Mutations in a nanobody against a DUF6881 domain protein

The target was a DUF6881 domain-containing protein from Oscillospiraceae.

Target sequence: MMDYVLTEWDHDLDDEPYLVYSELDESRMEIRKVEFFRNGICFSYGAERGNEGALSSVPFPEDLRKITGEAGECRAKAVSRQLFQEIWNQAQERPDGFMGMFF

Starting nanobody, numbered sequentially along the chain: QVQLVETGGGLVQPGGSLRLSCTASGFTSSYYVDNWVRQAPGKGLEWLSGIRWDGSSTSYADSVKGRFTISRDNAKNTLYLQMNSLQPDDTAVYFCARLVTYIEGGISIPRFYWGQGTQVTVSS

All structures and binding effects described here were computed, and only experiments could confirm them.

1. P110I was predicted to destabilize the complex relative to the starting nanobody, the initial reference. In CDR3, P110 nestled against target L19, Y21, F36 and I87, and its backbone hydrogen-bonded to target Q90. The mutant could not be placed reliably. Isoleucine is also nonpolar, so the loss may have come from giving up proline's compact ring and backbone restraint.

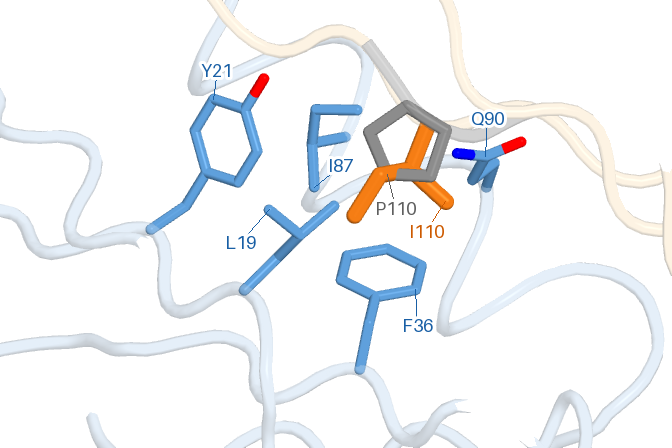
P110I overlaid on the reference pose, with the old side chain gray, the new one orange, and target L19, Y21, F36, I87 and Q90 blue. Dashes in these pictures mark polar contacts in a single prediction; the text goes by what most predictions agree on, which may be fewer bonds.

2. V33L with S59D was computed to be unfavorable. V33 in CDR1 had rested against target N39, which S59 in CDR2 only grazed. The mutant gave no dependable binding geometry, so extra bulk and a new negative charge beside that target loop both remained possible causes.

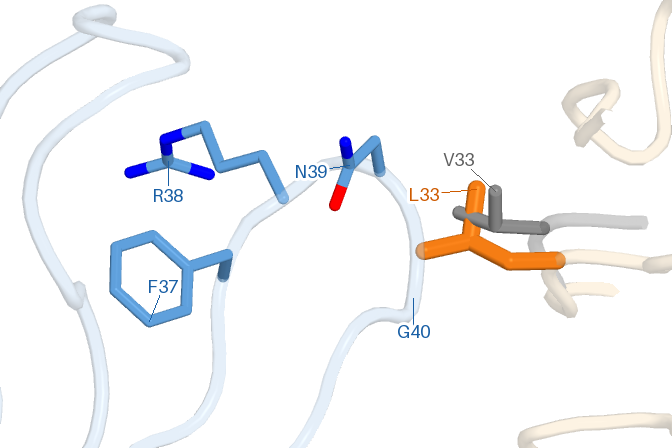
V33L with target F37, R38, N39 and G40.

3. Together, P110W and R111L were predicted to destabilize the complex. P110 had occupied a hydrophobic patch, while its neighbor R111 only brushed target Q90. The mutant's placement was uncertain. An indole may have been too large for the proline site, although loss of the arginine could also have contributed.

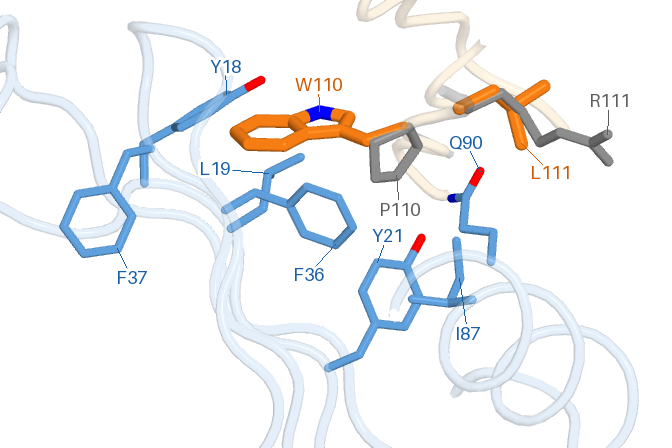
P110W and R111L on the reference pose, with target L19, Y21, F36, I87 and Q90.

4. The double mutant P110A, F112I was computed to be unfavorable. F112 in CDR3 had lain against target F36 and C42 and, like P110, made a backbone hydrogen bond to target Q90. No convincing complex emerged. Both mutations removed side-chain surface, which plausibly left target F36 less well covered.

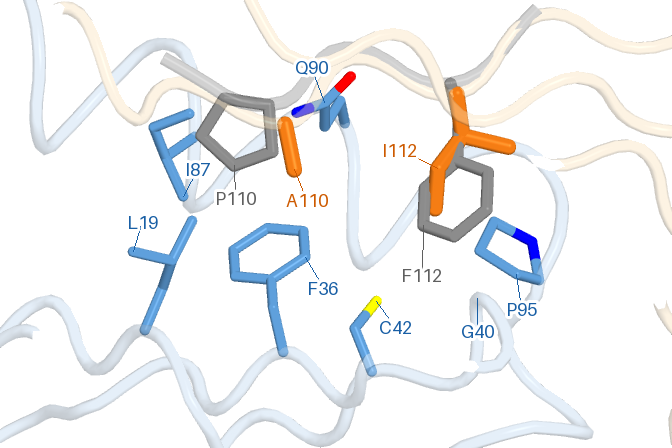
P110A and F112I on the reference pose, with target L19, F36, C42, I87 and Q90.

5. Pairing I107L with R111N was predicted to destabilize the complex. I107 in CDR3 had leaned on target K77 and V79, whereas R111 made little contact. Leucine branches differently from isoleucine and asparagine drops arginine's charge, but without a reliable model of the mutant neither change could be blamed.

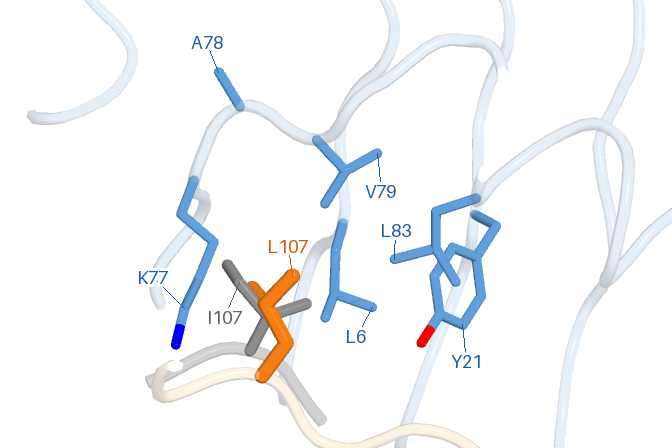
I107L with target K77, A78, V79 and nearby residues.

6. P110V was computed to be unfavorable. The proline's contacts with target L19, Y21, F36 and I87 gave way to an ill-defined arrangement. Valine is close to proline in size, which suggested that ring shape or loop conformation mattered beyond nonpolar volume.

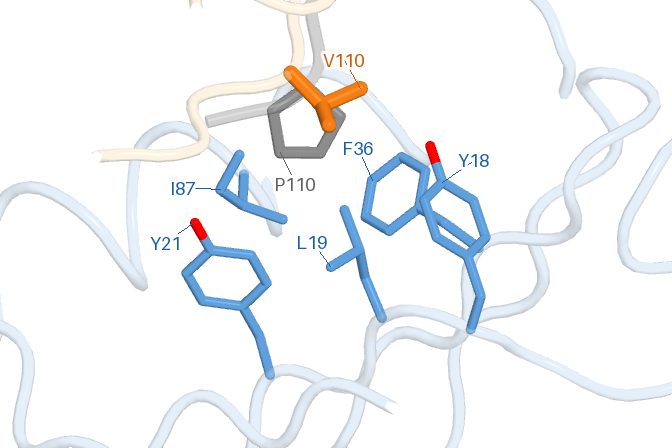
P110V on the reference pose, with target Y18, L19, Y21, F36 and I87.

7. The I109L mutation was predicted to destabilize the complex. I109 in CDR3 had touched L83 on a target helix, and the mutant's contacts could not be assigned. Leucine has the same size and similar hydrophobicity, so the original contact did not readily explain the result.

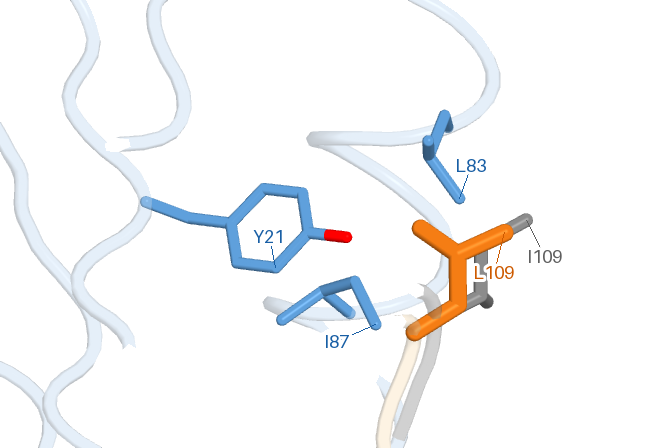
I109L on the reference pose, with target Y21, L83 and I87.

8. For F112H, the computed effect was unfavorable. The phenyl ring had covered target F36 and C42, and the mutant found no well-defined position. Histidine's smaller, more polar ring was probably a poorer match for those nonpolar side chains.

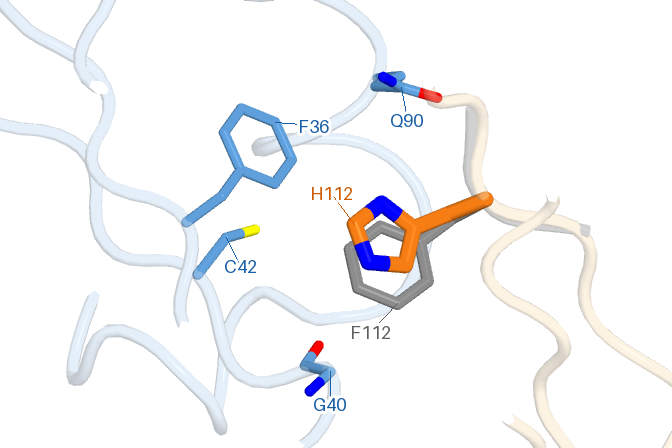
F112H on the reference pose, with target F36, G40, C42 and Q90.

9. I109E was predicted to destabilize the complex. It put a carboxylate where isoleucine had met target L83, and no trustworthy structure resulted. Charge is costly against a hydrophobic surface, but since leucine had also lost ground, isoleucine's particular shape may have mattered too.

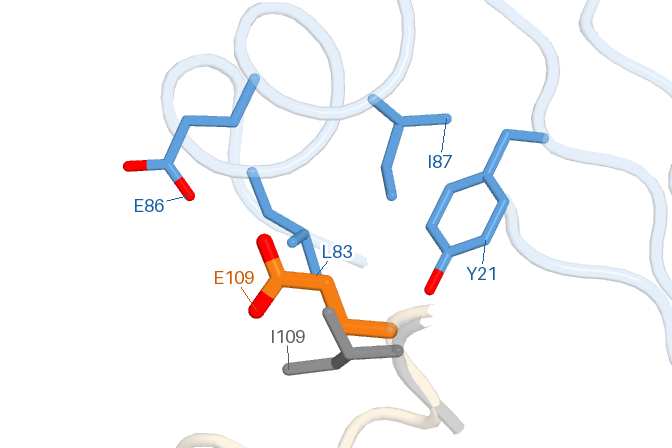
I109E on the reference pose, with target Y21, L83, E86 and I87.

10. G106S was computed to be unfavorable. G106 in CDR3 had hydrogen-bonded through its backbone to target K77, while the mutant's binding mode was unresolved. Serine could in principle keep such a bond, so the loop perhaps needed glycine's conformational freedom or small size.

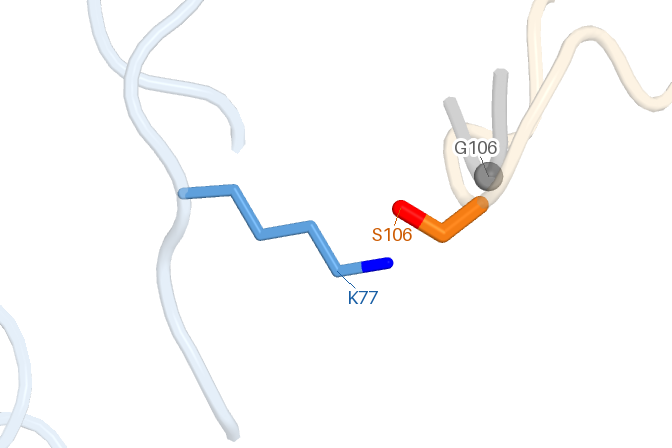
G106S with target K77.

11. Introducing P110M was predicted to destabilize the complex. No credible arrangement replaced the proline's packing around target Y21 and F36. A flexible, unbranched side chain thus joined isoleucine and valine as a poor substitute, consistent with a need for the ring itself.

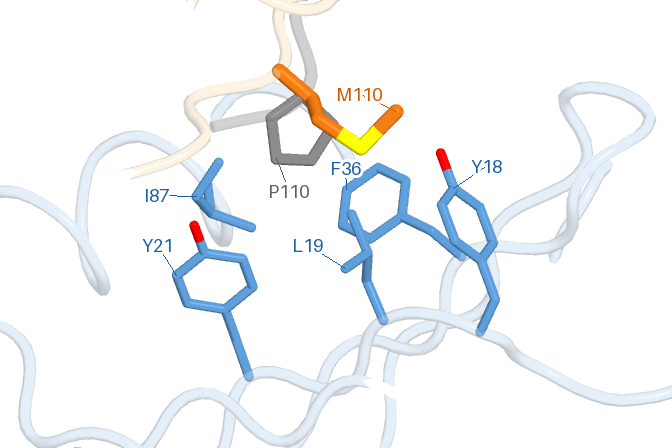
P110M on the reference pose, with target Y18, L19, Y21, F36 and I87.

12. F112Y was predicted to stabilize the complex greatly, and this mutant became the reference. Tyrosine kept the packing against target F36 and C42 and the backbone hydrogen bond to target Q90. It also packed against Q90 and gained a hydrogen bond to the backbone of target G40. The likely advantage was that its hydroxyl reached a polar partner while the ring still covered the nonpolar surface.

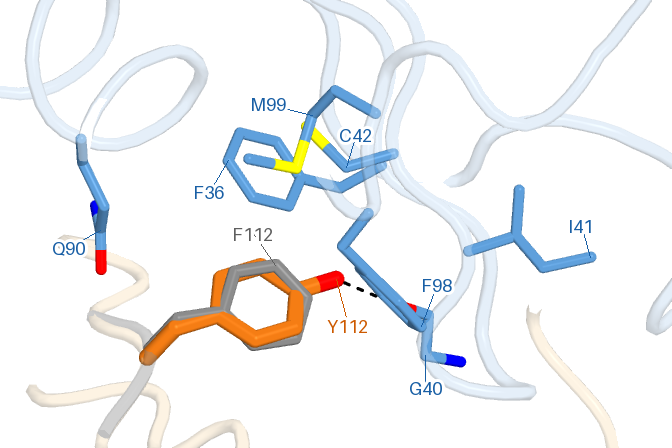
F112Y with target F36, G40, C42, Q90 and their neighbors.

13. On the F112Y background, A97L with S108K was computed to be unfavorable. S108 in CDR3 had hydrogen-bonded to target E8. Lysine merely lay against E8, though it retained the contact with target L19 and the backbone bond to target Y21. Binder position 97 made no lasting target contact before or after, and framework L45 gained one with target F98. Either the lost hydrogen bond or added bulk at the base of CDR3 could have been responsible.

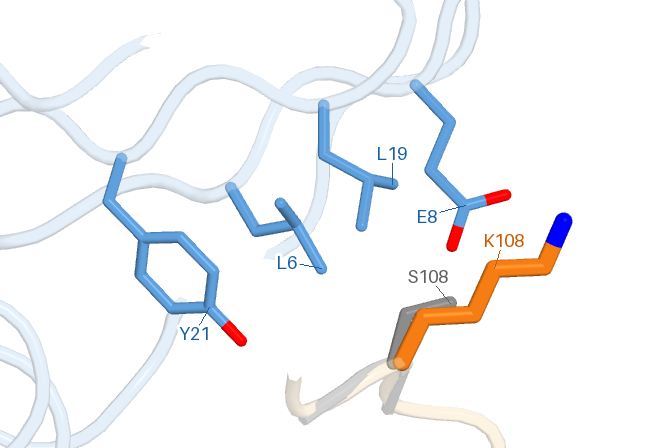
S108K with target L6, E8, L19 and Y21.

14. P110V combined with Y112I was predicted to destabilize the complex severely. Of the proline's four packing partners, valine kept only target F36. I112 just skimmed target C42 and M101, the hydrogen bonds to target G40 and Q90 disappeared, and the nanobody shifted on the target. The two original residues seemed to hold CDR3 in place, though their shares could not be separated here.

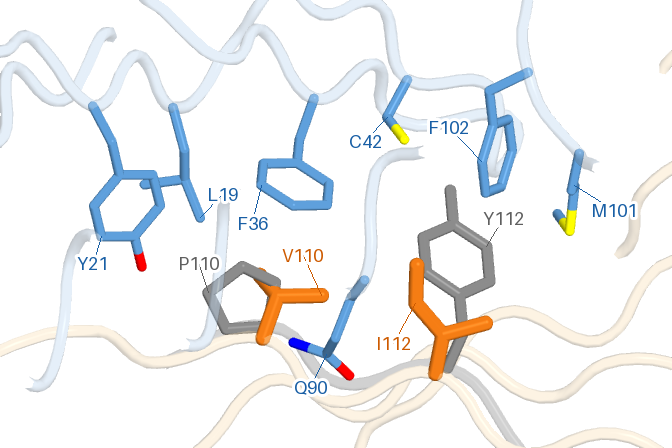
P110V and Y112I with target L19, Y21, F36, C42, Q90 and M101.

15. L99Q was computed to be strongly unfavorable. In the reference, L99 of CDR3 sat against target G40, and the mutant could not be positioned with confidence. Glycine allows a close approach to the target backbone, and an amide in that space may have been buried without suitable hydrogen-bond partners.

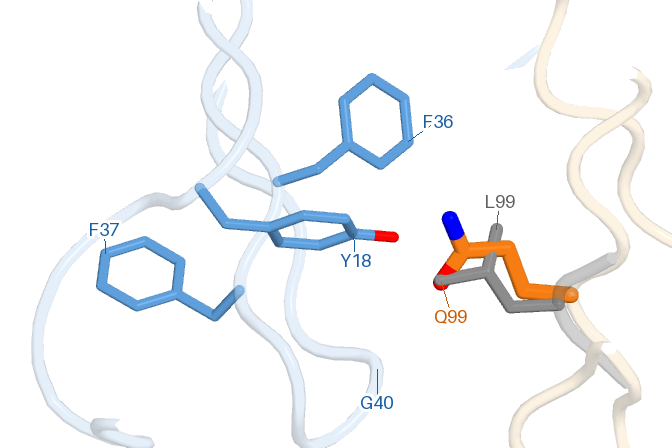
L99Q on the reference pose, with target Y18, F36, F37 and G40.

16. E104D with S108K was computed to be about neutral, and the reference was retained. Neither acid at binder position 104 touched the target consistently. This time K108 formed a salt bridge with target E8, keeping the contacts with target L19 and Y21. Exchanging serine's hydrogen bond for an ion pair apparently gained little, unless E104D masked a benefit.

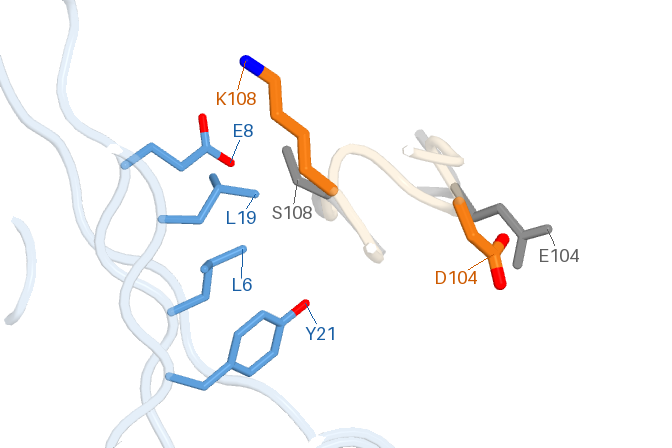
S108K and E104D with target L6, E8, L19 and Y21.

17. S57D and Y112L together were predicted to destabilize the complex markedly. S57 in CDR2 had hydrogen-bonded to target D14, and Y112 had engaged target F36, G40, C42 and Q90. The mutant had no reliable bound structure. Aspartate could have repelled D14, and leucine lacks both ring and hydroxyl, so either mutation might have done the damage.

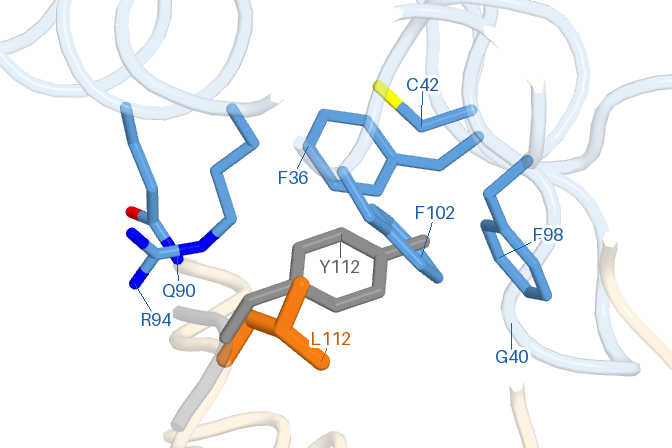
Y112L with target F36, G40, C42, Q90 and surrounding residues.

18. N35L with S108K was computed to be strongly favorable, and both mutations joined F112Y in the new reference. N35 in CDR1 had only grazed target N39 and G40, whereas leucine settled against G40. K108 made the salt bridge to target E8, and framework W47 gained a hydrogen bond to the backbone of target N39. Since S108K had brought no gain with other partners, better packing by L35 was a reasonable explanation, but N35L was never tested alone.

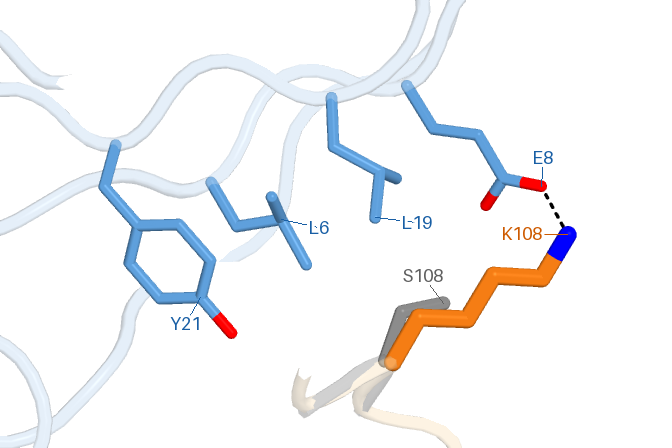
S108K beside target L6, E8, L19 and Y21.

19. Y112N was predicted to destabilize the complex greatly. In this reference, Y112 packed against target F36, G40, C42 and Q90 and hydrogen-bonded to the backbones of G40 and C42. The mutant yielded no dependable geometry. Asparagine can form hydrogen bonds, but it was probably too short to reach those partners and too polar to replace the ring.

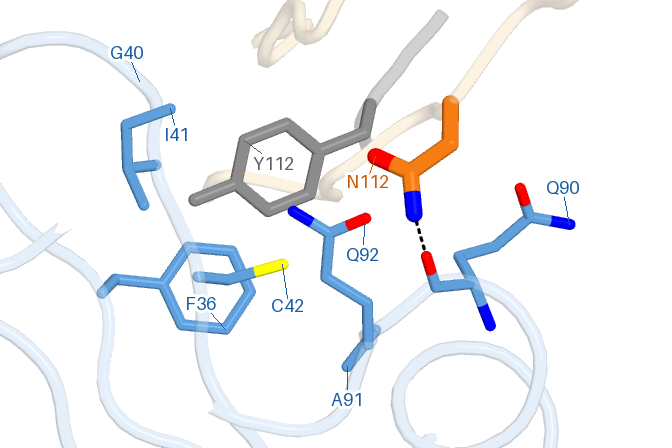
Y112N with target F36, G40, I41, C42 and Q90.

The best design was mutant 18, which carried N35L, S108K and F112Y and was computed to be far more favorable than the starting nanobody.

Final sequence: QVQLVETGGGLVQPGGSLRLSCTASGFTSSYYVDLWVRQAPGKGLEWLSGIRWDGSSTSYADSVKGRFTISRDNAKNTLYLQMNSLQPDDTAVYFCARLVTYIEGGIKIPRYYWGQGTQVTVSS

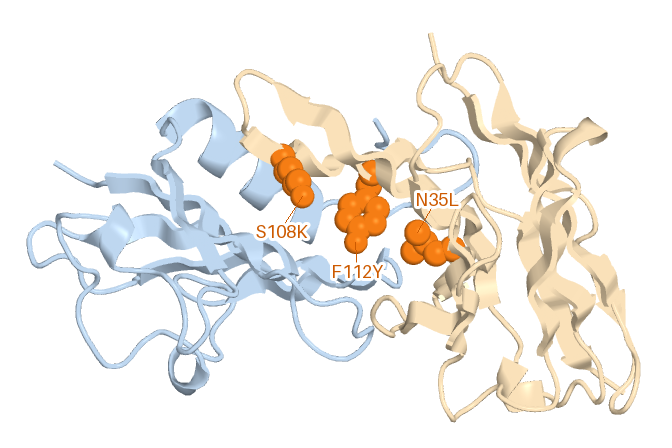
The final complex, with the target pale blue, the nanobody pale orange, and the N35L, S108K and F112Y side chains as orange spheres.

Overall, the predictions favored a CDR3 that fitted closely over the target's hydrophobic patch of L19, Y21, F36, C42 and I87 while offering backbone hydrogen bonds to target Q90. That called for proline at binder position 110 and tyrosine at 112, whose ring covered the patch and whose hydroxyl reached the target backbone. F112Y was the only improvement traced to a single mutation. Nearby, the predictions preferred glycine at 106 and isoleucine at 109, against target L83, with less direct support for isoleucine at 107.

Around target N39 and G40, the favored binder surface was largely nonpolar, made of V33, L35, W47 and L99. Polar contacts completed the final model: binder K108 paired with target E8, R111 with target E86, and R52 with target D12 and D14, despite lying near the like charge of target R38. Binder S57 also hydrogen-bonded to D14. None of these polar contacts was tested in isolation, and position 108 appeared to accept serine or lysine. The predictions argued against replacing binder P110, putting a smaller or nonaromatic residue at 112, introducing polar side chains at 99 or 109, or assuming that a swap as conservative as I109L would be harmless.